Engineer: The target is a bacterial PqqD family protein: MKAQEAVVFTDLDDGSAVLLHLDNKFYYSLNESGSFMWQLIEKNDGAMSKEKLVEALCEQFDVSPDQAQSDVSEFIEDLTREGLISVKSDS

The starting antibody Fv, numbered sequentially along each chain, is: VH: EVQLVESGGGLVQPGRSLRLSCAASGFTFSFYFMHWARQVPGKGLEWVSGILNTGGFIEYADSVKGRFAMSRDNAKNSLYLEMNSLRTEDTALYYCAKDKLPKGGLQPITIDVWGQGTTVTVSS VL: DIQMTQSPSSLSASVGDRVTITCRASQSIRNYLSWYQQKPGKAPKLLINSASTLQSGVPPWFSGSGSGTDFTLTISSLQPEDFATYYCQQNRAIPWTFGQGTKVEIK

Analyst: All structures and effects on binding here are a model's predictions, not measurements.

Engineer: What does heavy-chain Phe57Tyr + Ile109Ser do, in CDR-H2 and CDR-H3?

Analyst: The starting Fv has no reliable placement on the target, so neither old residue has known contacts. The pair is predicted to be deleterious and is dropped. Placement stays uncertain, leaving no structural explanation.

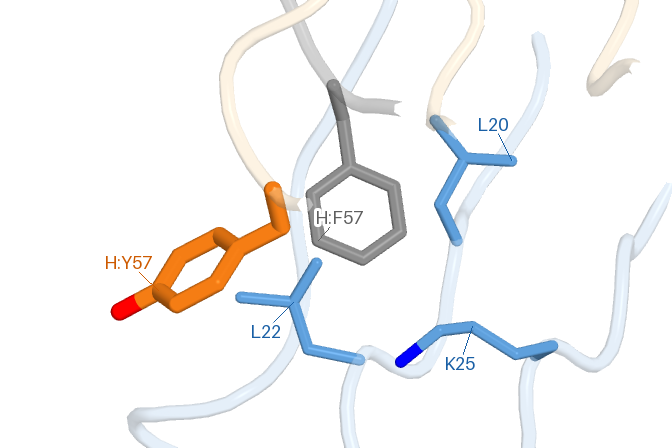
Heavy-chain Phe57Tyr with target Leu20, Leu22 and Lys25; in close-ups the old side chain is gray, the new one orange and the target's residues blue. Each close-up shows one of several predicted models, with close polar atoms joined by dashes; the description keeps to bonds found in a majority of the models.

Engineer: And heavy-chain Phe31Leu, in CDR-H1, whose contacts are also unknown?

Analyst: Predicted affinity is about the same, so the start remains the best design so far. The smaller, aliphatic side chain brings no trustworthy binding mode.

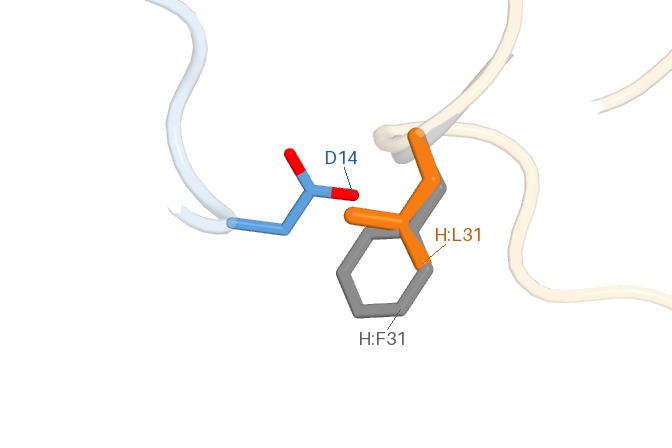
Heavy-chain Phe31Leu with target Asp14, the old binder overlaid on the new pose.

Engineer: What about heavy-chain Phe33Met, at another unplaced residue in that loop?

Analyst: This is predicted to be neutral and is not kept. With a flexible chain replacing the ring, the model still cannot settle on an interface.

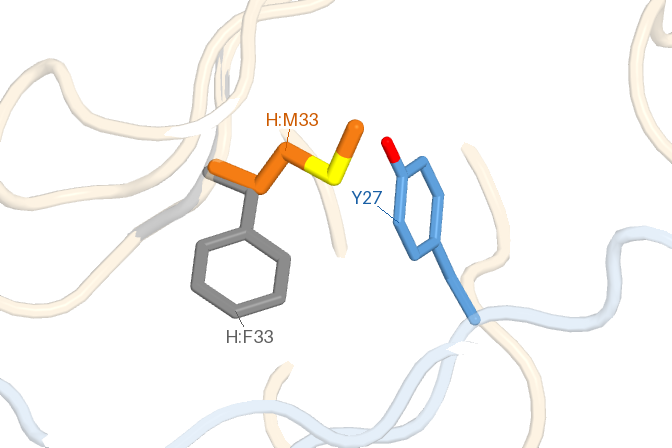
Heavy-chain Phe33Met with target Tyr27, the old binder overlaid on the new pose.

Engineer: How does heavy-chain Gly105Pro fare? That CDR-H3 glycine has no assignable contacts either.

Analyst: It is computed to be favorable and gives the best design so far. A defined complex appears, with Pro105 against target Asn31 and helix residue Phe75. Proline restricts the backbone, so it may hold the loop in a shape that fits while adding nonpolar surface.

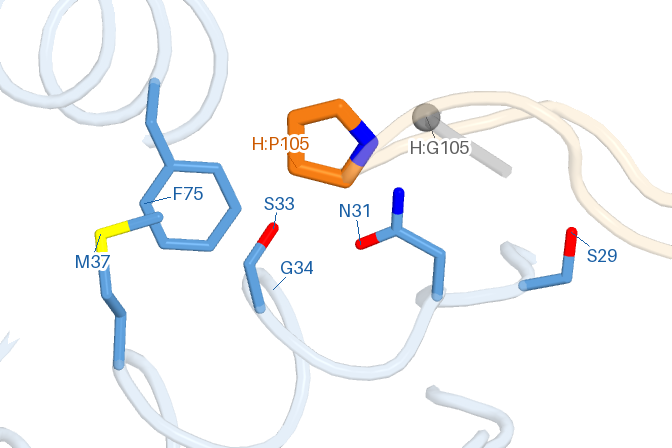
Heavy-chain Gly105Pro with target residues including Asn31, Met37 and Phe75.

Engineer: Take heavy-chain Pro105Leu + light-chain Trp96Leu. The proline meets target Asn31 and Phe75, and the CDR-L3 tryptophan lies against target Tyr27.

Analyst: Predicted affinity is lower, so both old residues stay. The complex becomes uncertain again. Losing the loop constraint or the aromatic packing could be responsible, but this design cannot separate them.

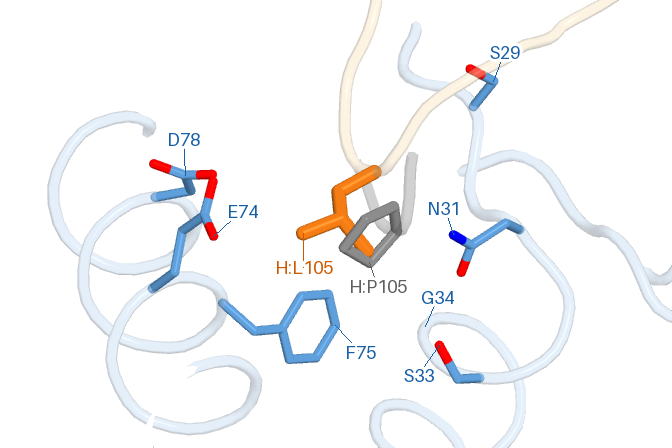
Heavy-chain Pro105Leu with target residues including Asn31, Phe75 and Asp78.

Engineer: What of heavy-chain Phe57Trp + Pro108His? Phe57 rests on target Leu20 and Tyr27, while Pro108 grazes target Tyr27 and Ser29.

Analyst: The pair is predicted to be neutral and is not adopted. Trp57 keeps the same partners, and His108 makes only glancing contacts, now including target Tyr28. Heavy-chain Phe33 gains target Leu12 and Val18, and heavy-chain Pro105 a backbone hydrogen bond with target Asn31, without net predicted benefit.

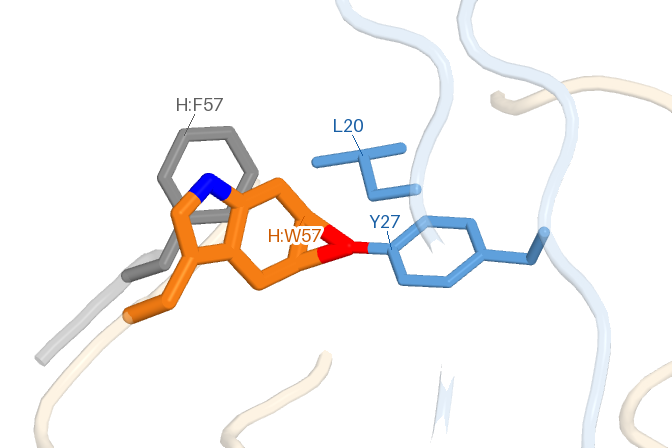
Heavy-chain Phe57Trp with target Leu20 and Tyr27.

Engineer: Consider light-chain Arg30Glu, in CDR-L1. The arginine touches target Arg81, a like charge, and forms a salt bridge with target Glu82.

Analyst: The reversal is computed to be unfavorable, and Arg30 stays. No dependable placement remains. An acid beside target Glu82 probably turns attraction into repulsion, which target Arg81 does not appear to offset.

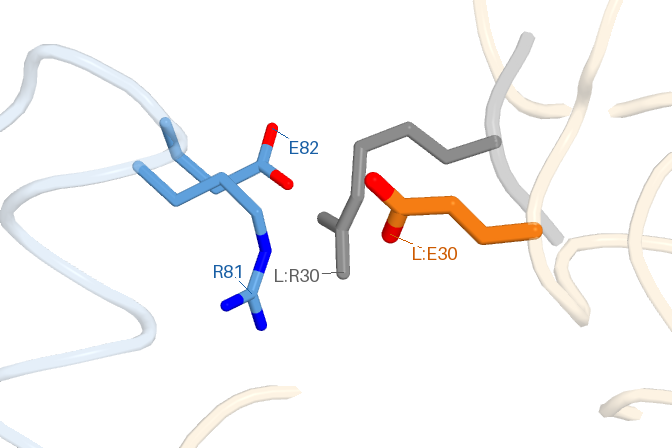
Light-chain Arg30Glu with target Arg81 and Glu82.

Engineer: And heavy-chain Leu106Phe + Ile109Thr? Leu106 nestles among target Tyr28, Leu30, Phe75, Asp78, Leu79 and Leu84, and Ile109 leans on target Tyr27.

Analyst: Predicted affinity is far lower, and the pair is discarded. The model can no longer place the antibody reliably. Phenylalanine may crowd the largely hydrophobic pocket between strand and helix, while threonine offers less nonpolar surface; either could contribute.

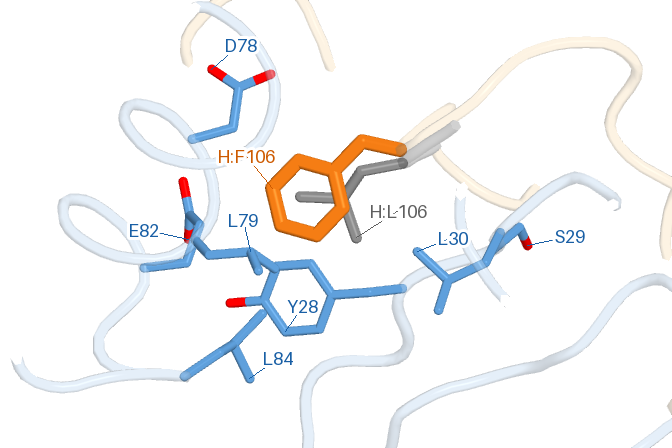
Heavy-chain Leu106Phe with target residues including Tyr28, Leu30, Leu79 and Leu84.

Engineer: What happens with heavy-chain Asn53Ser + Leu106Phe? Asn53, in CDR-H2, contacts target Leu12, and Leu106 occupies that pocket.

Analyst: This is predicted to be deleterious, so neither edit is kept. Ser53 only skims target Leu12. Phe106 retains the pocket contacts and reaches target Glu82, but heavy-chain Pro102 loses target Leu30 and Asn31. The ring may displace the loop, which would fit both Phe106 designs, though neither isolates it.

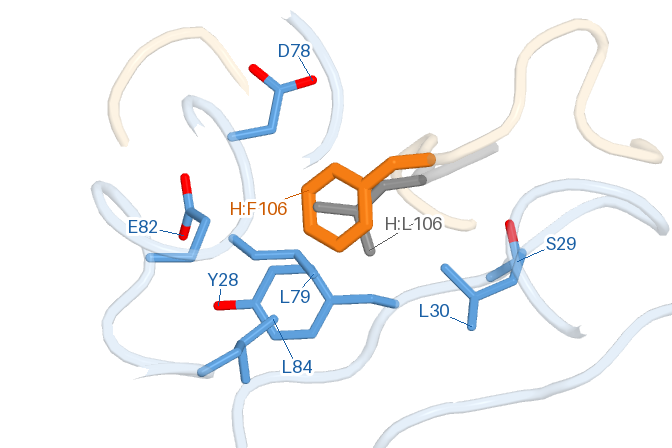
Heavy-chain Leu106Phe with target residues including Tyr28, Leu30, Glu82 and Leu84.

Engineer: How about heavy-chain Pro105Ala alone, at the contact with target Asn31 and Phe75?

Analyst: Predicted affinity falls, and proline stays. Ala105 still touches target Phe75 and makes a backbone hydrogen bond with target Asn31. That bond apparently cannot replace the proline's rigidity or larger nonpolar surface.

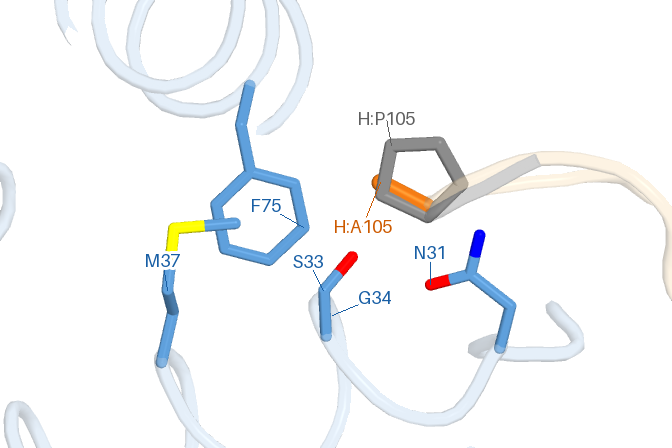
Heavy-chain Pro105Ala with target residues including Asn31 and Phe75.

Engineer: What does heavy-chain Lys103Ser + Gln107Gly do? In CDR-H3, Lys103 has a backbone hydrogen bond to target Asn31, and Gln107 bonds through its backbone to target Ser29.

Analyst: The pair is predicted to be beneficial, making this the best design so far. Ser103 only brushes target Asn31, while Gly107 preserves the Ser29 bonds. Heavy-chain Pro108 gains a backbone hydrogen bond to that serine, and Ile109 packs against it; heavy-chain Phe57 trades target Tyr27 for Val8. Shedding long side chains may let the loop settle along the strand, though neither edit can be credited alone.

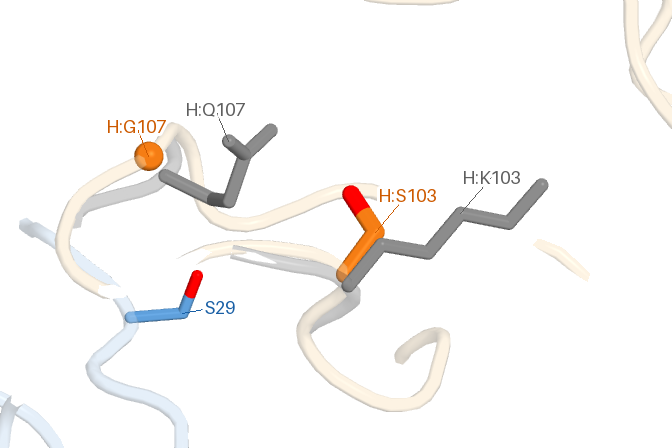
Heavy-chain Gln107Gly and Lys103Ser with target Ser29.

Engineer: Then heavy-chain Pro108His + light-chain Arg30Gln? Pro108 has that bond to target Ser29, and Arg30 meets target Arg81 and Glu82.

Analyst: Together they are computed to be unfavorable and are dropped. His108 loses the bond, heavy-chain Gly107 loses one of its own to Ser29, and heavy-chain Leu106 leaves target Leu30. Gln30 touches target Arg81 without the salt bridge, although light-chain Tyr32 now hydrogen-bonds to target Glu82. A loosened CDR-H3, the missing charge or both may explain it.

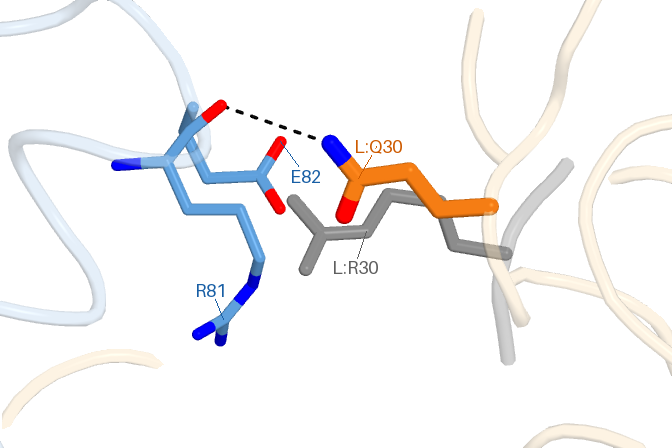
Light-chain Arg30Gln with target Arg81 and Glu82.

Engineer: What about heavy-chain Asn53Ala, where the asparagine rests against target Leu12?

Analyst: Predicted affinity is essentially unchanged, and Asn53 is retained. Alanine makes only faint contact with that leucine, suggesting this packing contributes little. That also points toward Phe106 as the problem in the earlier Asn53Ser design.

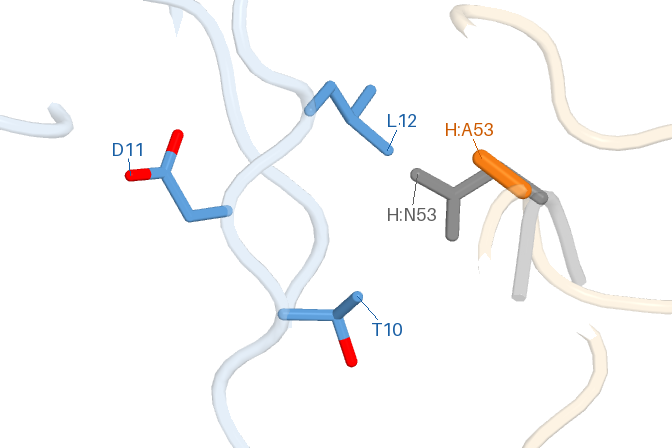
Heavy-chain Asn53Ala with target Thr10, Asp11 and Leu12.

Engineer: And heavy-chain Pro105Ile + light-chain Arg30Tyr, replacing the contacts with target Asn31 and Phe75 and with target Arg81 and Glu82?

Analyst: The combination is predicted to be neutral and is not carried forward. Ile105 packs against target Asp71 and Phe75 and forms a backbone hydrogen bond with target Asn31. Tyr30 lies against target Arg81, with no salt bridge. Branched isoleucine may supply some of proline's stiffness and bulk, and one edit could be offsetting the other.

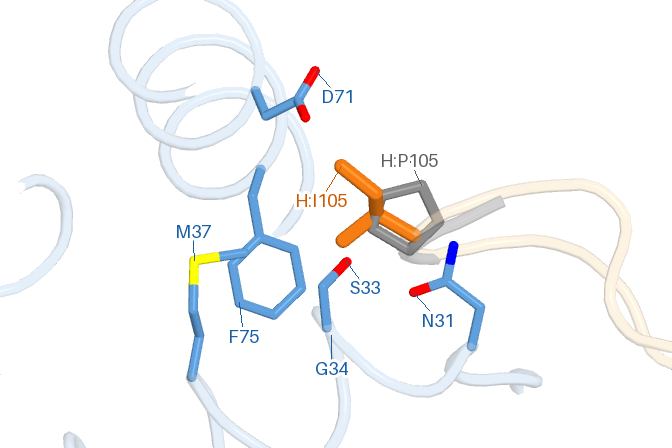
Heavy-chain Pro105Ile with target residues including Asn31, Asp71 and Phe75.

Engineer: How does heavy-chain Phe57Gly + Thr110Ile fare? Phe57 now contacts target Val8, Leu20 and Leu22, while Thr110, in CDR-H3, has no stable target partner.

Analyst: Predicted affinity is far higher, and this becomes the best design so far. Gly57 just grazes target Tyr27, and Ile110 has no stable partner either. Heavy-chain Phe33 moves from target Tyr27 to Leu12 and Val18, and heavy-chain Leu52 gains target Leu12. Heavy-chain Phe31 and Pro102 lose target Asp13 and Ser16, respectively. Removing the ring may let the neighboring loops reseat, or Ile110 may support CDR-H3 internally; the contacts alone do not explain so large a change.

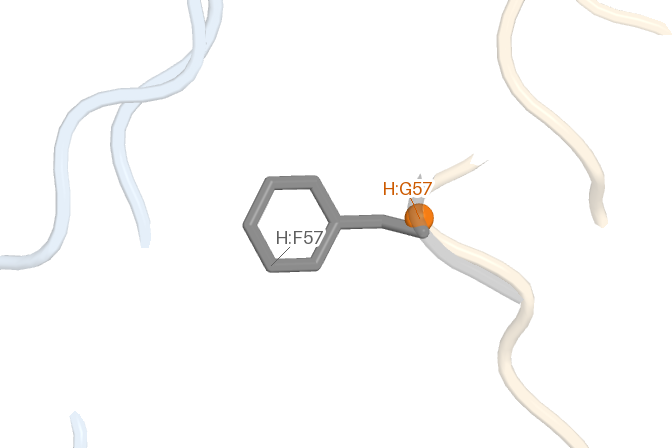
Heavy-chain Phe57Gly, with the old binder overlaid on the new pose and no target residue near enough to draw.

Engineer: What of heavy-chain Phe31Asn + Gly57Leu? Phe31 only skims target Asp14, as Gly57 does target Tyr27.

Analyst: They are predicted to be deleterious and are not kept. Asn31 of the heavy chain remains peripheral. Leu57 packs against target Tyr27, and heavy-chain Glu59 hydrogen-bonds to it, but heavy-chain Leu52 loses target Leu12 and Val18, and heavy-chain Thr54 loses Leu12. Bulk at position 57 may pull CDR-H2 off that hydrophobic patch, although the other edit could contribute.

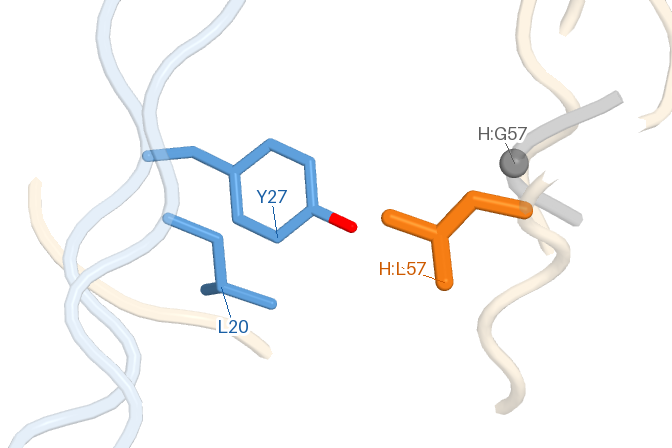
Heavy-chain Gly57Leu with target Leu20 and Tyr27.

Engineer: Which design is best overall?

Analyst: The one with heavy-chain Phe57Gly + Lys103Ser + Gly105Pro + Gln107Gly + Thr110Ile. It has a confidently modelled interface and far higher predicted affinity than the start: VH: EVQLVESGGGLVQPGRSLRLSCAASGFTFSFYFMHWARQVPGKGLEWVSGILNTGGGIEYADSVKGRFAMSRDNAKNSLYLEMNSLRTEDTALYYCAKDKLPSGPLGPIIIDVWGQGTTVTVSS VL: DIQMTQSPSSLSASVGDRVTITCRASQSIRNYLSWYQQKPGKAPKLLINSASTLQSGVPPWFSGSGSGTDFTLTISSLQPEDFATYYCQQNRAIPWTFGQGTKVEIK

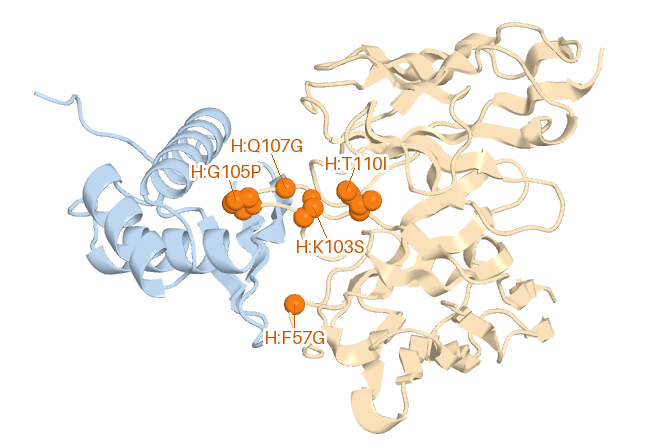
The whole final complex, with the target pale blue, the binder pale orange and side chains that differ from the start as orange spheres.

Engineer: So what does this target want from a binder?

Analyst: The predictions favor a CDR-H3 that hydrogen-bonds through its backbone to target Ser29 and Asn31. In the heavy chain, that goes with small residues at 103 and 107, proline at 105 against target Phe75, leucine at 106 in the hydrophobic pocket, and Ile109 on target Tyr27. Nonpolar heavy-chain Phe33 and Leu52 cover target Leu12 and Val18, with glycine at 57 and isoleucine at 110 favored as a pair.

In the light chain, Arg30 and Arg92 form salt bridges with target Glu82, Tyr32 meets target Tyr28, and Ile94 and Trp96 pack against target Tyr27. The Arg92 and Ile94 backbones also bond to target Tyr27 and Lys25, though neither position is varied.

The predictions disfavor an acid at light-chain 30, glycine or alanine at heavy-chain 105 and, less certainly, an aromatic ring at heavy-chain 106 or bulk at heavy-chain 57.